Designing a minibinder against a Polaribacter peptidoglycan-binding protein

The target was a peptidoglycan-binding protein from Polaribacter, possibly just one domain of it. Its site was a lysine-rich patch of helices and loops, and the binder was a helical protein of 77 residues. Every structure and effect on binding described here was computed, and none was measured.

Target sequence: MRMKAKYQEVLNLGEQLAIQNGDVKEENGVLHVTGTAKNQYEKNLLWDKIKEIGGENPSDIMANIDVEDTSVFAIHTVKSGDTLGKIAKQYYGKSNKYNAIFEANKSILKSADIILVGQELVIPNL

Starting binder sequence: GAEELAGMTRYEIFEYLIDIIMVAYRTMSPEERRAFRAQNQEYVRKAEAGELPDADPDAVDFVDLMLDKIEDYEAAQ

Computed backbone of the complex, before any changes:
């Protein structure tokens, strides 16, 4: 129970992300977490949260998080104020990767300049 | 010139202008390059923190894109 409380934000994030087949057990002072994330970006978010709480190599949590769809890095829903450059900065840390997102979404994007709130964009693996 | 920019998207115009800036950047001394990077990094930081309410969003996007180009160039040296 102590590790479950310590890592509660990890469990909350997992629920927010709708992790599939999630399981959480605490045994001998170690929290065991298993489940399947939709994509690599969401798995990274969970691990970022784990490391934020427990440090770089925590010994009190063991997570086994699979990725359902490794063909893409993420799926992004366009929000007000987004540009492909800002989206690229969010997912890749570099706004100059905007063209990779454009090329991956040519079926719905006519130009790199024009994206509409509510569009779902594939964020490709680089 | 203006004829080359006709029919270009906003990102294509940005890339064209950044390529011109990179020619000038490559002629700078290491100290001048560091100062150029630092000034532009600070501009973007201030704009993103809301400290520059009158900043042109297109100018901020341009500088951010330019800084990534510079970073790639420096990493390859």

At the start, the binder's second helix placed R10, Y11 and E15 near target G85, Y98, A112 and D113. Its third helix paired E48 with target K89, while its fourth ran past target K89, K94, S95, N96 and Y98. All mutations were in the binder.

The first trial evaluated K69Y+D72E, and the resulting binder was predicted to be tighter than the starting design. K69 had only grazed target N96, whereas the tyrosine packed against it. The longer acid at 72 kept its hydrogen bond to N96 and switched its salt bridge from target K94 to K97, while binder D68 lost a hydrogen bond to the N96 backbone. Both mutations were carried forward, though neither could be credited alone.

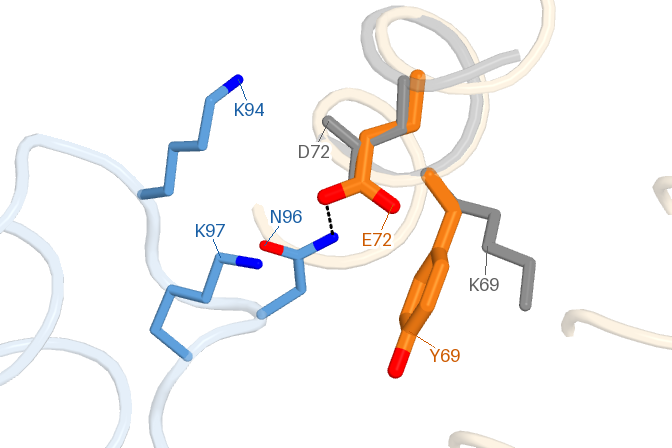
K69Y+D72E near target K94, N96 and K97, with old side chains in gray, new ones in orange and target residues in blue. Here and below, any dashes link polar atoms that lie close in one sampled model; a bond that most other predictions lack is treated as absent in the text.

The E72F variant was dropped, with predicted binding far weaker than that of the best design so far. Phenylalanine could supply neither the hydrogen bond to target N96 nor the salt bridge to K97. No reliable pose emerged, suggesting that this charged corner needed a polar partner.

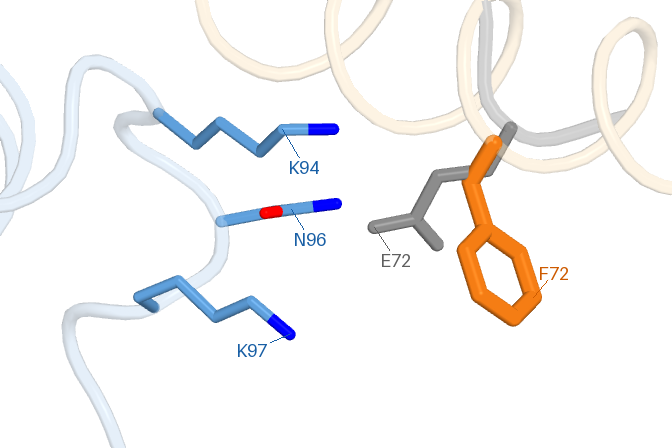
E72F beside target K94, N96 and K97.

For Y11H+D64E, the prediction was strongly unfavorable, and the binder could not be placed with confidence. Y11 had packed against target Y98, A112 and D113 and hydrogen-bonded to the G85 backbone, a span that histidine may have been too short to cover. D64 had engaged target K89 and S95. This trial alone could not separate the two effects.

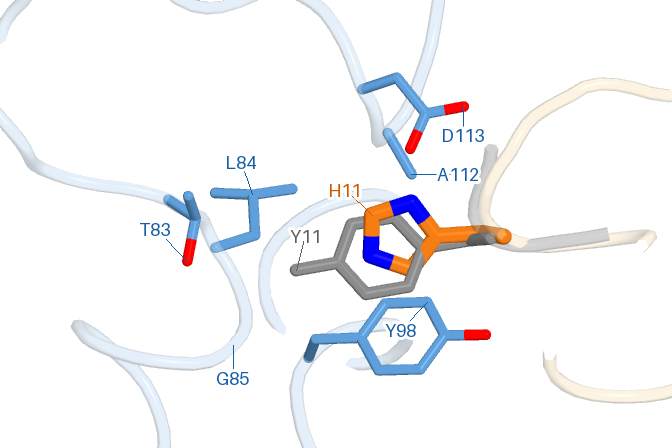
Y11H among target G85, Y98, A112 and D113.

Next came T9R, which gave a binder predicted to be about as tight as the best design so far. The loop threonine had brushed target S111 and D113. Arginine packed against S111 but formed no salt bridge with D113, so its charge apparently added little. T9 stayed.

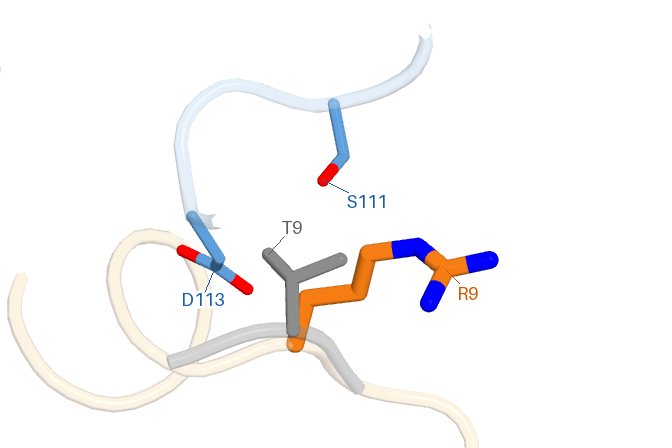
T9R near target S111 and D113.

The R10W variant was rejected because it was expected to bind much more weakly. R10 had rested against target D113 and hydrogen-bonded to it through the backbone. Tryptophan left the pose uncertain, perhaps because a bulky, neutral ring suited that acidic neighbor less than a flexible, positive chain did.

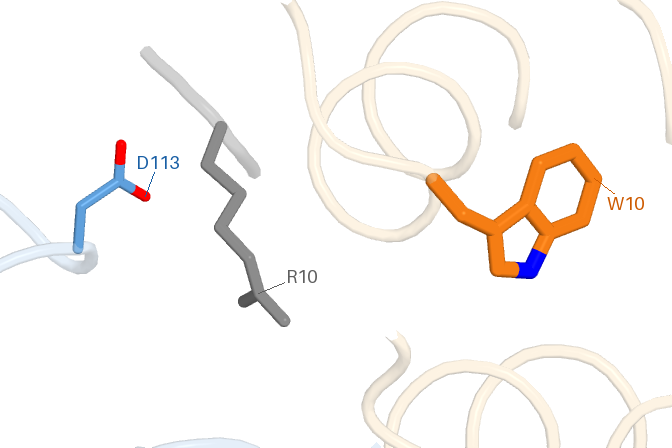
R10W beside target D113, with the variant laid onto the earlier design's pose.

Y11I had an unfavorable effect on predicted binding. Isoleucine preserved the backbone hydrogen bond to target D113 and the packing on Y98 and D113, but lost contact with A112 and the hydrogen bond to G85. A new hydrogen bond from binder T9 to D113 did not compensate. Hydrophobic bulk seemed to replace only part of the tyrosine's role.

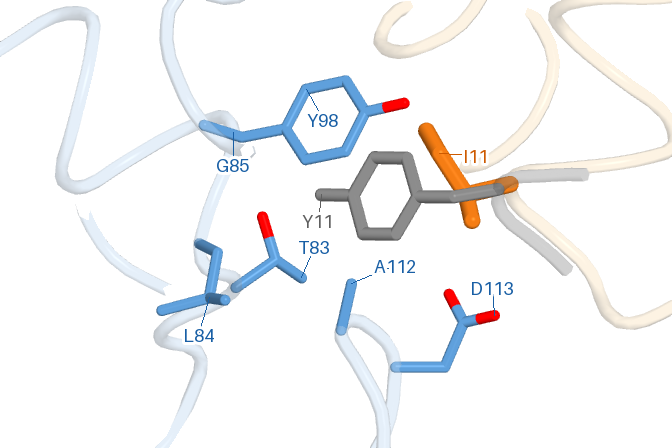
Y11I among target G85, Y98, A112 and D113.

With L65I under evaluation, the modelled binder came out tighter than the best design so far. Leucine had packed on target N96 and Y98. Isoleucine also touched S95, and binder D68 regained its hydrogen bond to the N96 backbone. Branching closer to the main chain may have seated the helix more snugly against this loop. The mutation was carried forward.

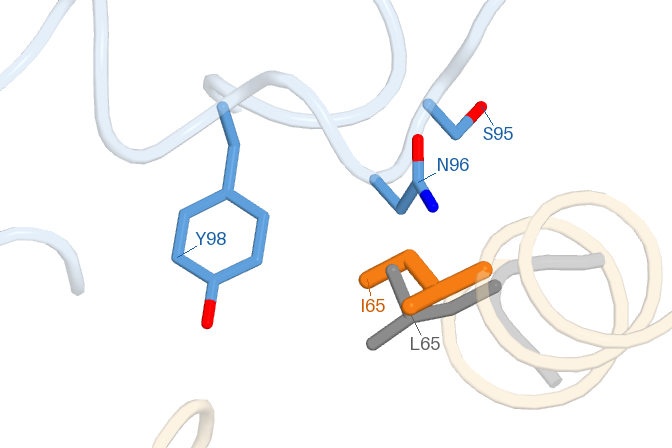
L65I against target S95, N96 and Y98.

The Y69F variant was set aside for weaker predicted binding. Both rings packed on target N96, so the contacts did not explain the loss. The missing hydroxyl may have helped beside this polar residue, although it had shown no hydrogen bond to the target.

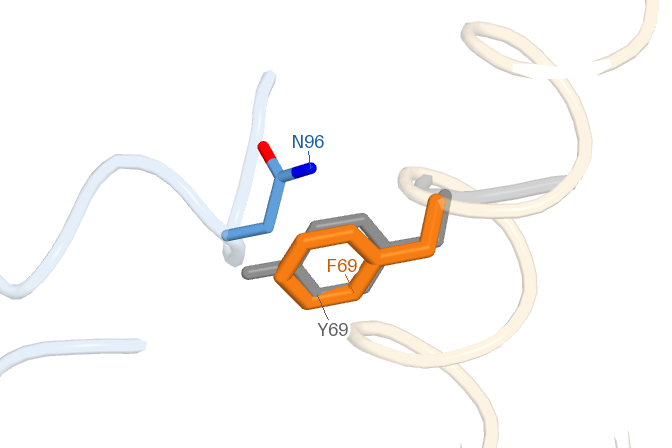
Y69F beside target N96.

D64E+E72K was computed to be highly unfavorable and yielded no dependable pose. The first mutation lengthened an acid that contacted target K89 and S95. The second put a positive charge where E72 had paired with target K97, making repulsion a plausible, though unisolated, cause.

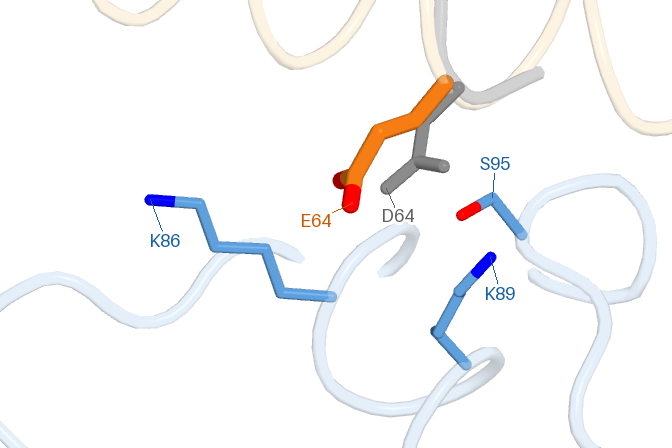
D64E near target K86, K89 and S95.

The following trial tested A6K+D58N, and the result was a far looser predicted binder than the best design so far, again without a trustworthy pose. Neither original residue had touched the target consistently, so lost contacts offered no explanation. Both mutations made the binder more positive, which may have been costly against so many lysines.

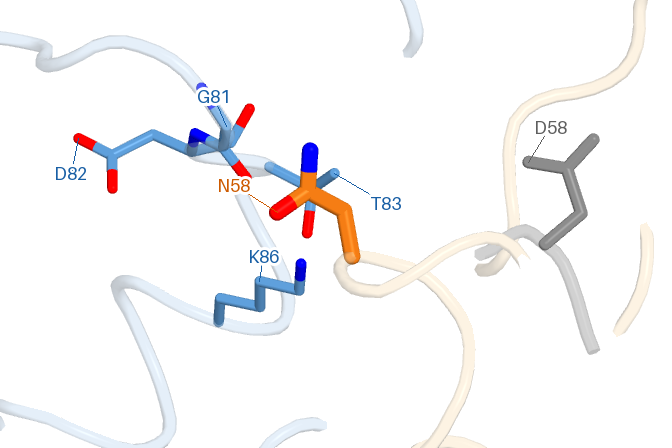
D58N near target D82, T83 and K86, with the variant laid onto the earlier design's pose.

The Y11Q variant was discarded, as its modelled binding fell sharply and its placement became uncertain. Glutamine could form hydrogen bonds but had no broad ring to lay against target Y98, A112 and D113. Together with the isoleucine result, this suggested that position 11 needed both a packing surface and a far-reaching polar tip.

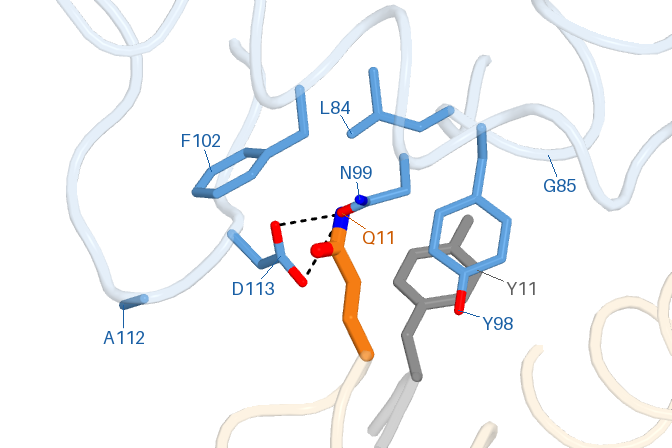
Y11Q among target G85, Y98, A112 and D113.

E15K+E71T was unfavorable in the prediction. K15 merely skimmed target Y98, to which E15 had hydrogen-bonded, and T71 lost the salt bridge to target K94. Binder Y11 gained packing on target L84, but this apparently did not offset the removal of two acidic contacts.

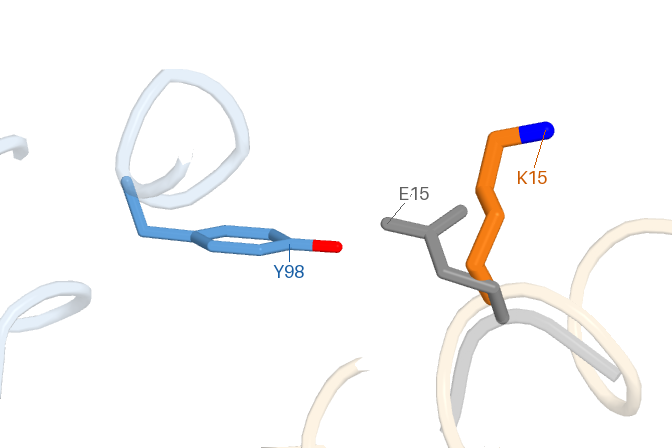
E15K beside target Y98.

When D61W+I65L was evaluated, the binder was predicted to be much looser than the best design so far. D61 had hydrogen-bonded to target T83, whereas tryptophan only grazed T83 and G85. Leucine retained the packing partners of I65, but binder E48 lost its salt bridge to target K89 and binder D68 its bond to the N96 backbone. Leucine had already fared worse than isoleucine, and the tryptophan probably added to the cost.

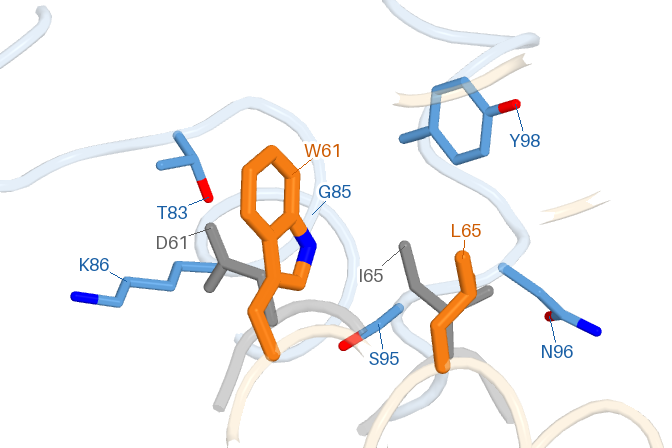
D61W+I65L near target T83, G85, S95, N96 and Y98.

The I65F variant was dropped for a large loss of predicted binding. The ring still packed on target S95, N96 and Y98, and binder D68 gained a hydrogen bond to S95, but the salt bridge from binder E48 to target K89 disappeared. The larger side chain may have shifted how the binder sat.

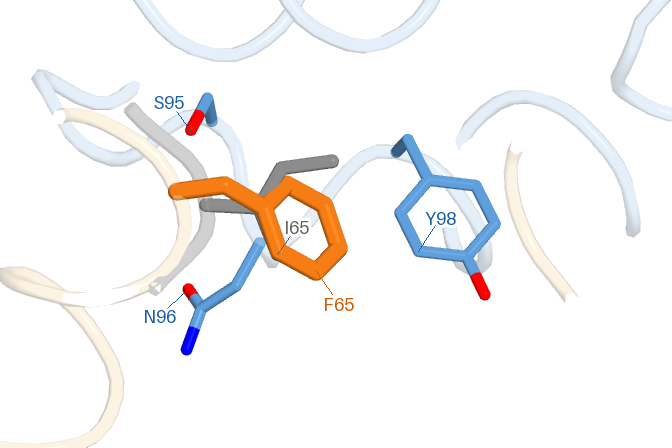
I65F against target S95, N96 and Y98.

D64E by itself had essentially no effect on predicted binding and was not adopted. Glutamate kept the hydrogen bond to target S95 while giving up the K89 salt bridge and the packing on K89 and S95. This tolerance pointed to Y11H and E72K as the likely causes of the earlier losses in their pairs.

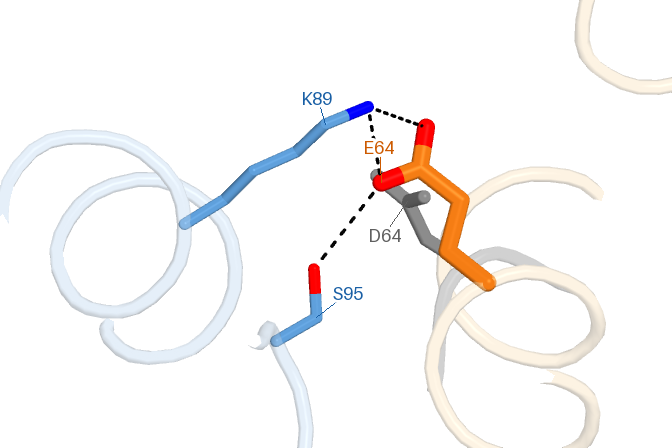
D64E near target K89 and S95.

Another trial examined E15A, and the resulting binder was expected to be looser than the best design so far. Alanine had no lasting contact with the target, leaving Y98 without the glutamate's hydrogen bond. As with lysine here, losing that acceptor was a likely cost.

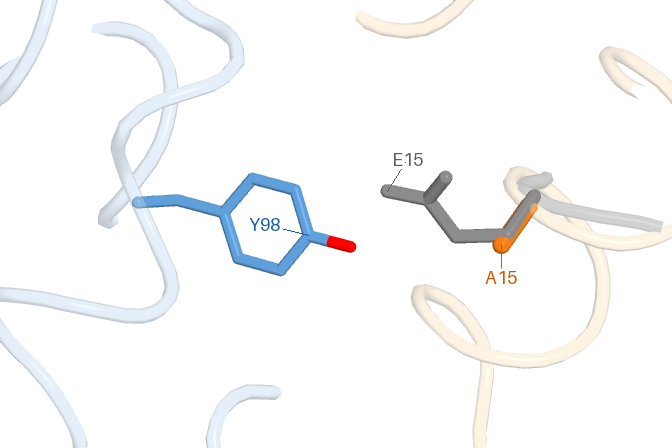
E15A beside target Y98.

The Y69L variant was rejected, with far weaker computed binding. Leucine still packed on target N96, although binder Y11 stopped packing on target D113. The contacts hardly explained so large a drop, but the series suggested that a flat ring mattered at 69 and its hydroxyl helped further.

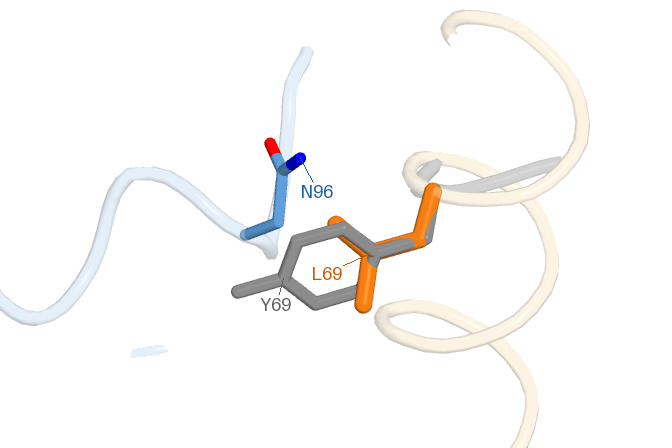
Y69L beside target N96.

D61E had a favorable effect on predicted binding and was kept. Glutamate preserved the hydrogen bond to target T83 and added one to the G85 backbone, probably thanks to its extra methylene. Elsewhere, binder T9 gained a hydrogen bond to target D113, and binder R10 formed a salt bridge with the same residue.

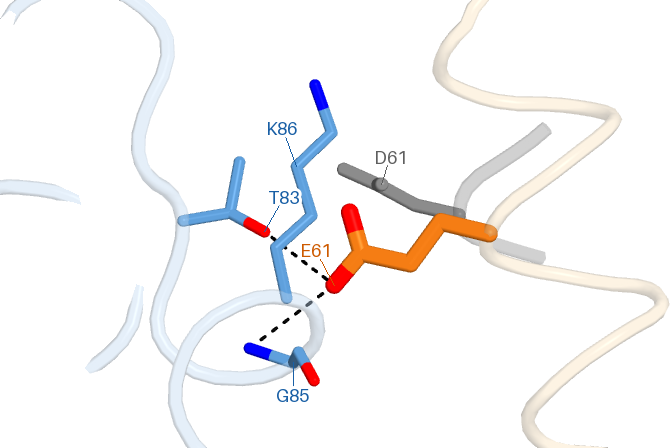
D61E near target T83, G85 and K86.

The best design overall carried D61E+L65I+K69Y+D72E. It had a confidently modelled interface and was predicted to bind far better than the starting design.

Final binder sequence: GAEELAGMTRYEIFEYLIDIIMVAYRTMSPEERRAFRAQNQEYVRKAEAGELPDADPDAVEFVDIMLDYIEEYEAAQ

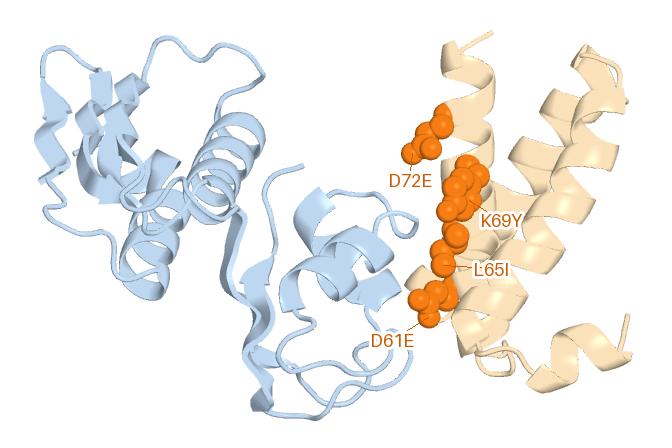
The final complex, with the target in pale blue, the binder in pale orange and side chains that differ from the start as orange spheres.

Overall, the predictions favored a few closely fitted packing residues surrounded by acids. On the binder's second helix, they favored tyrosine at 11 to cover target Y98, A112 and D113 and reach the L84 and G85 backbone, arginine at 10 beside target D113, and glutamate at 15 to bond with target Y98. On the fourth helix, they preferred isoleucine at 65 against target S95, N96 and Y98, tyrosine at 69 against N96, and glutamate at 61 to reach T83 and G85.

The remaining acids met the target's lysines, with binder E48 and D64 at K89, E71 at K94 and E72 at K97, while binder D68 held the S95 and N96 backbone. Position 64 tolerated either acid, and position 9 accepted threonine or arginine. The predictions argued against replacing either interface tyrosine, putting bulky rings at 10, 65 or 72 (and probably 61), or removing acids and adding positive charge opposite the lysine-rich surface.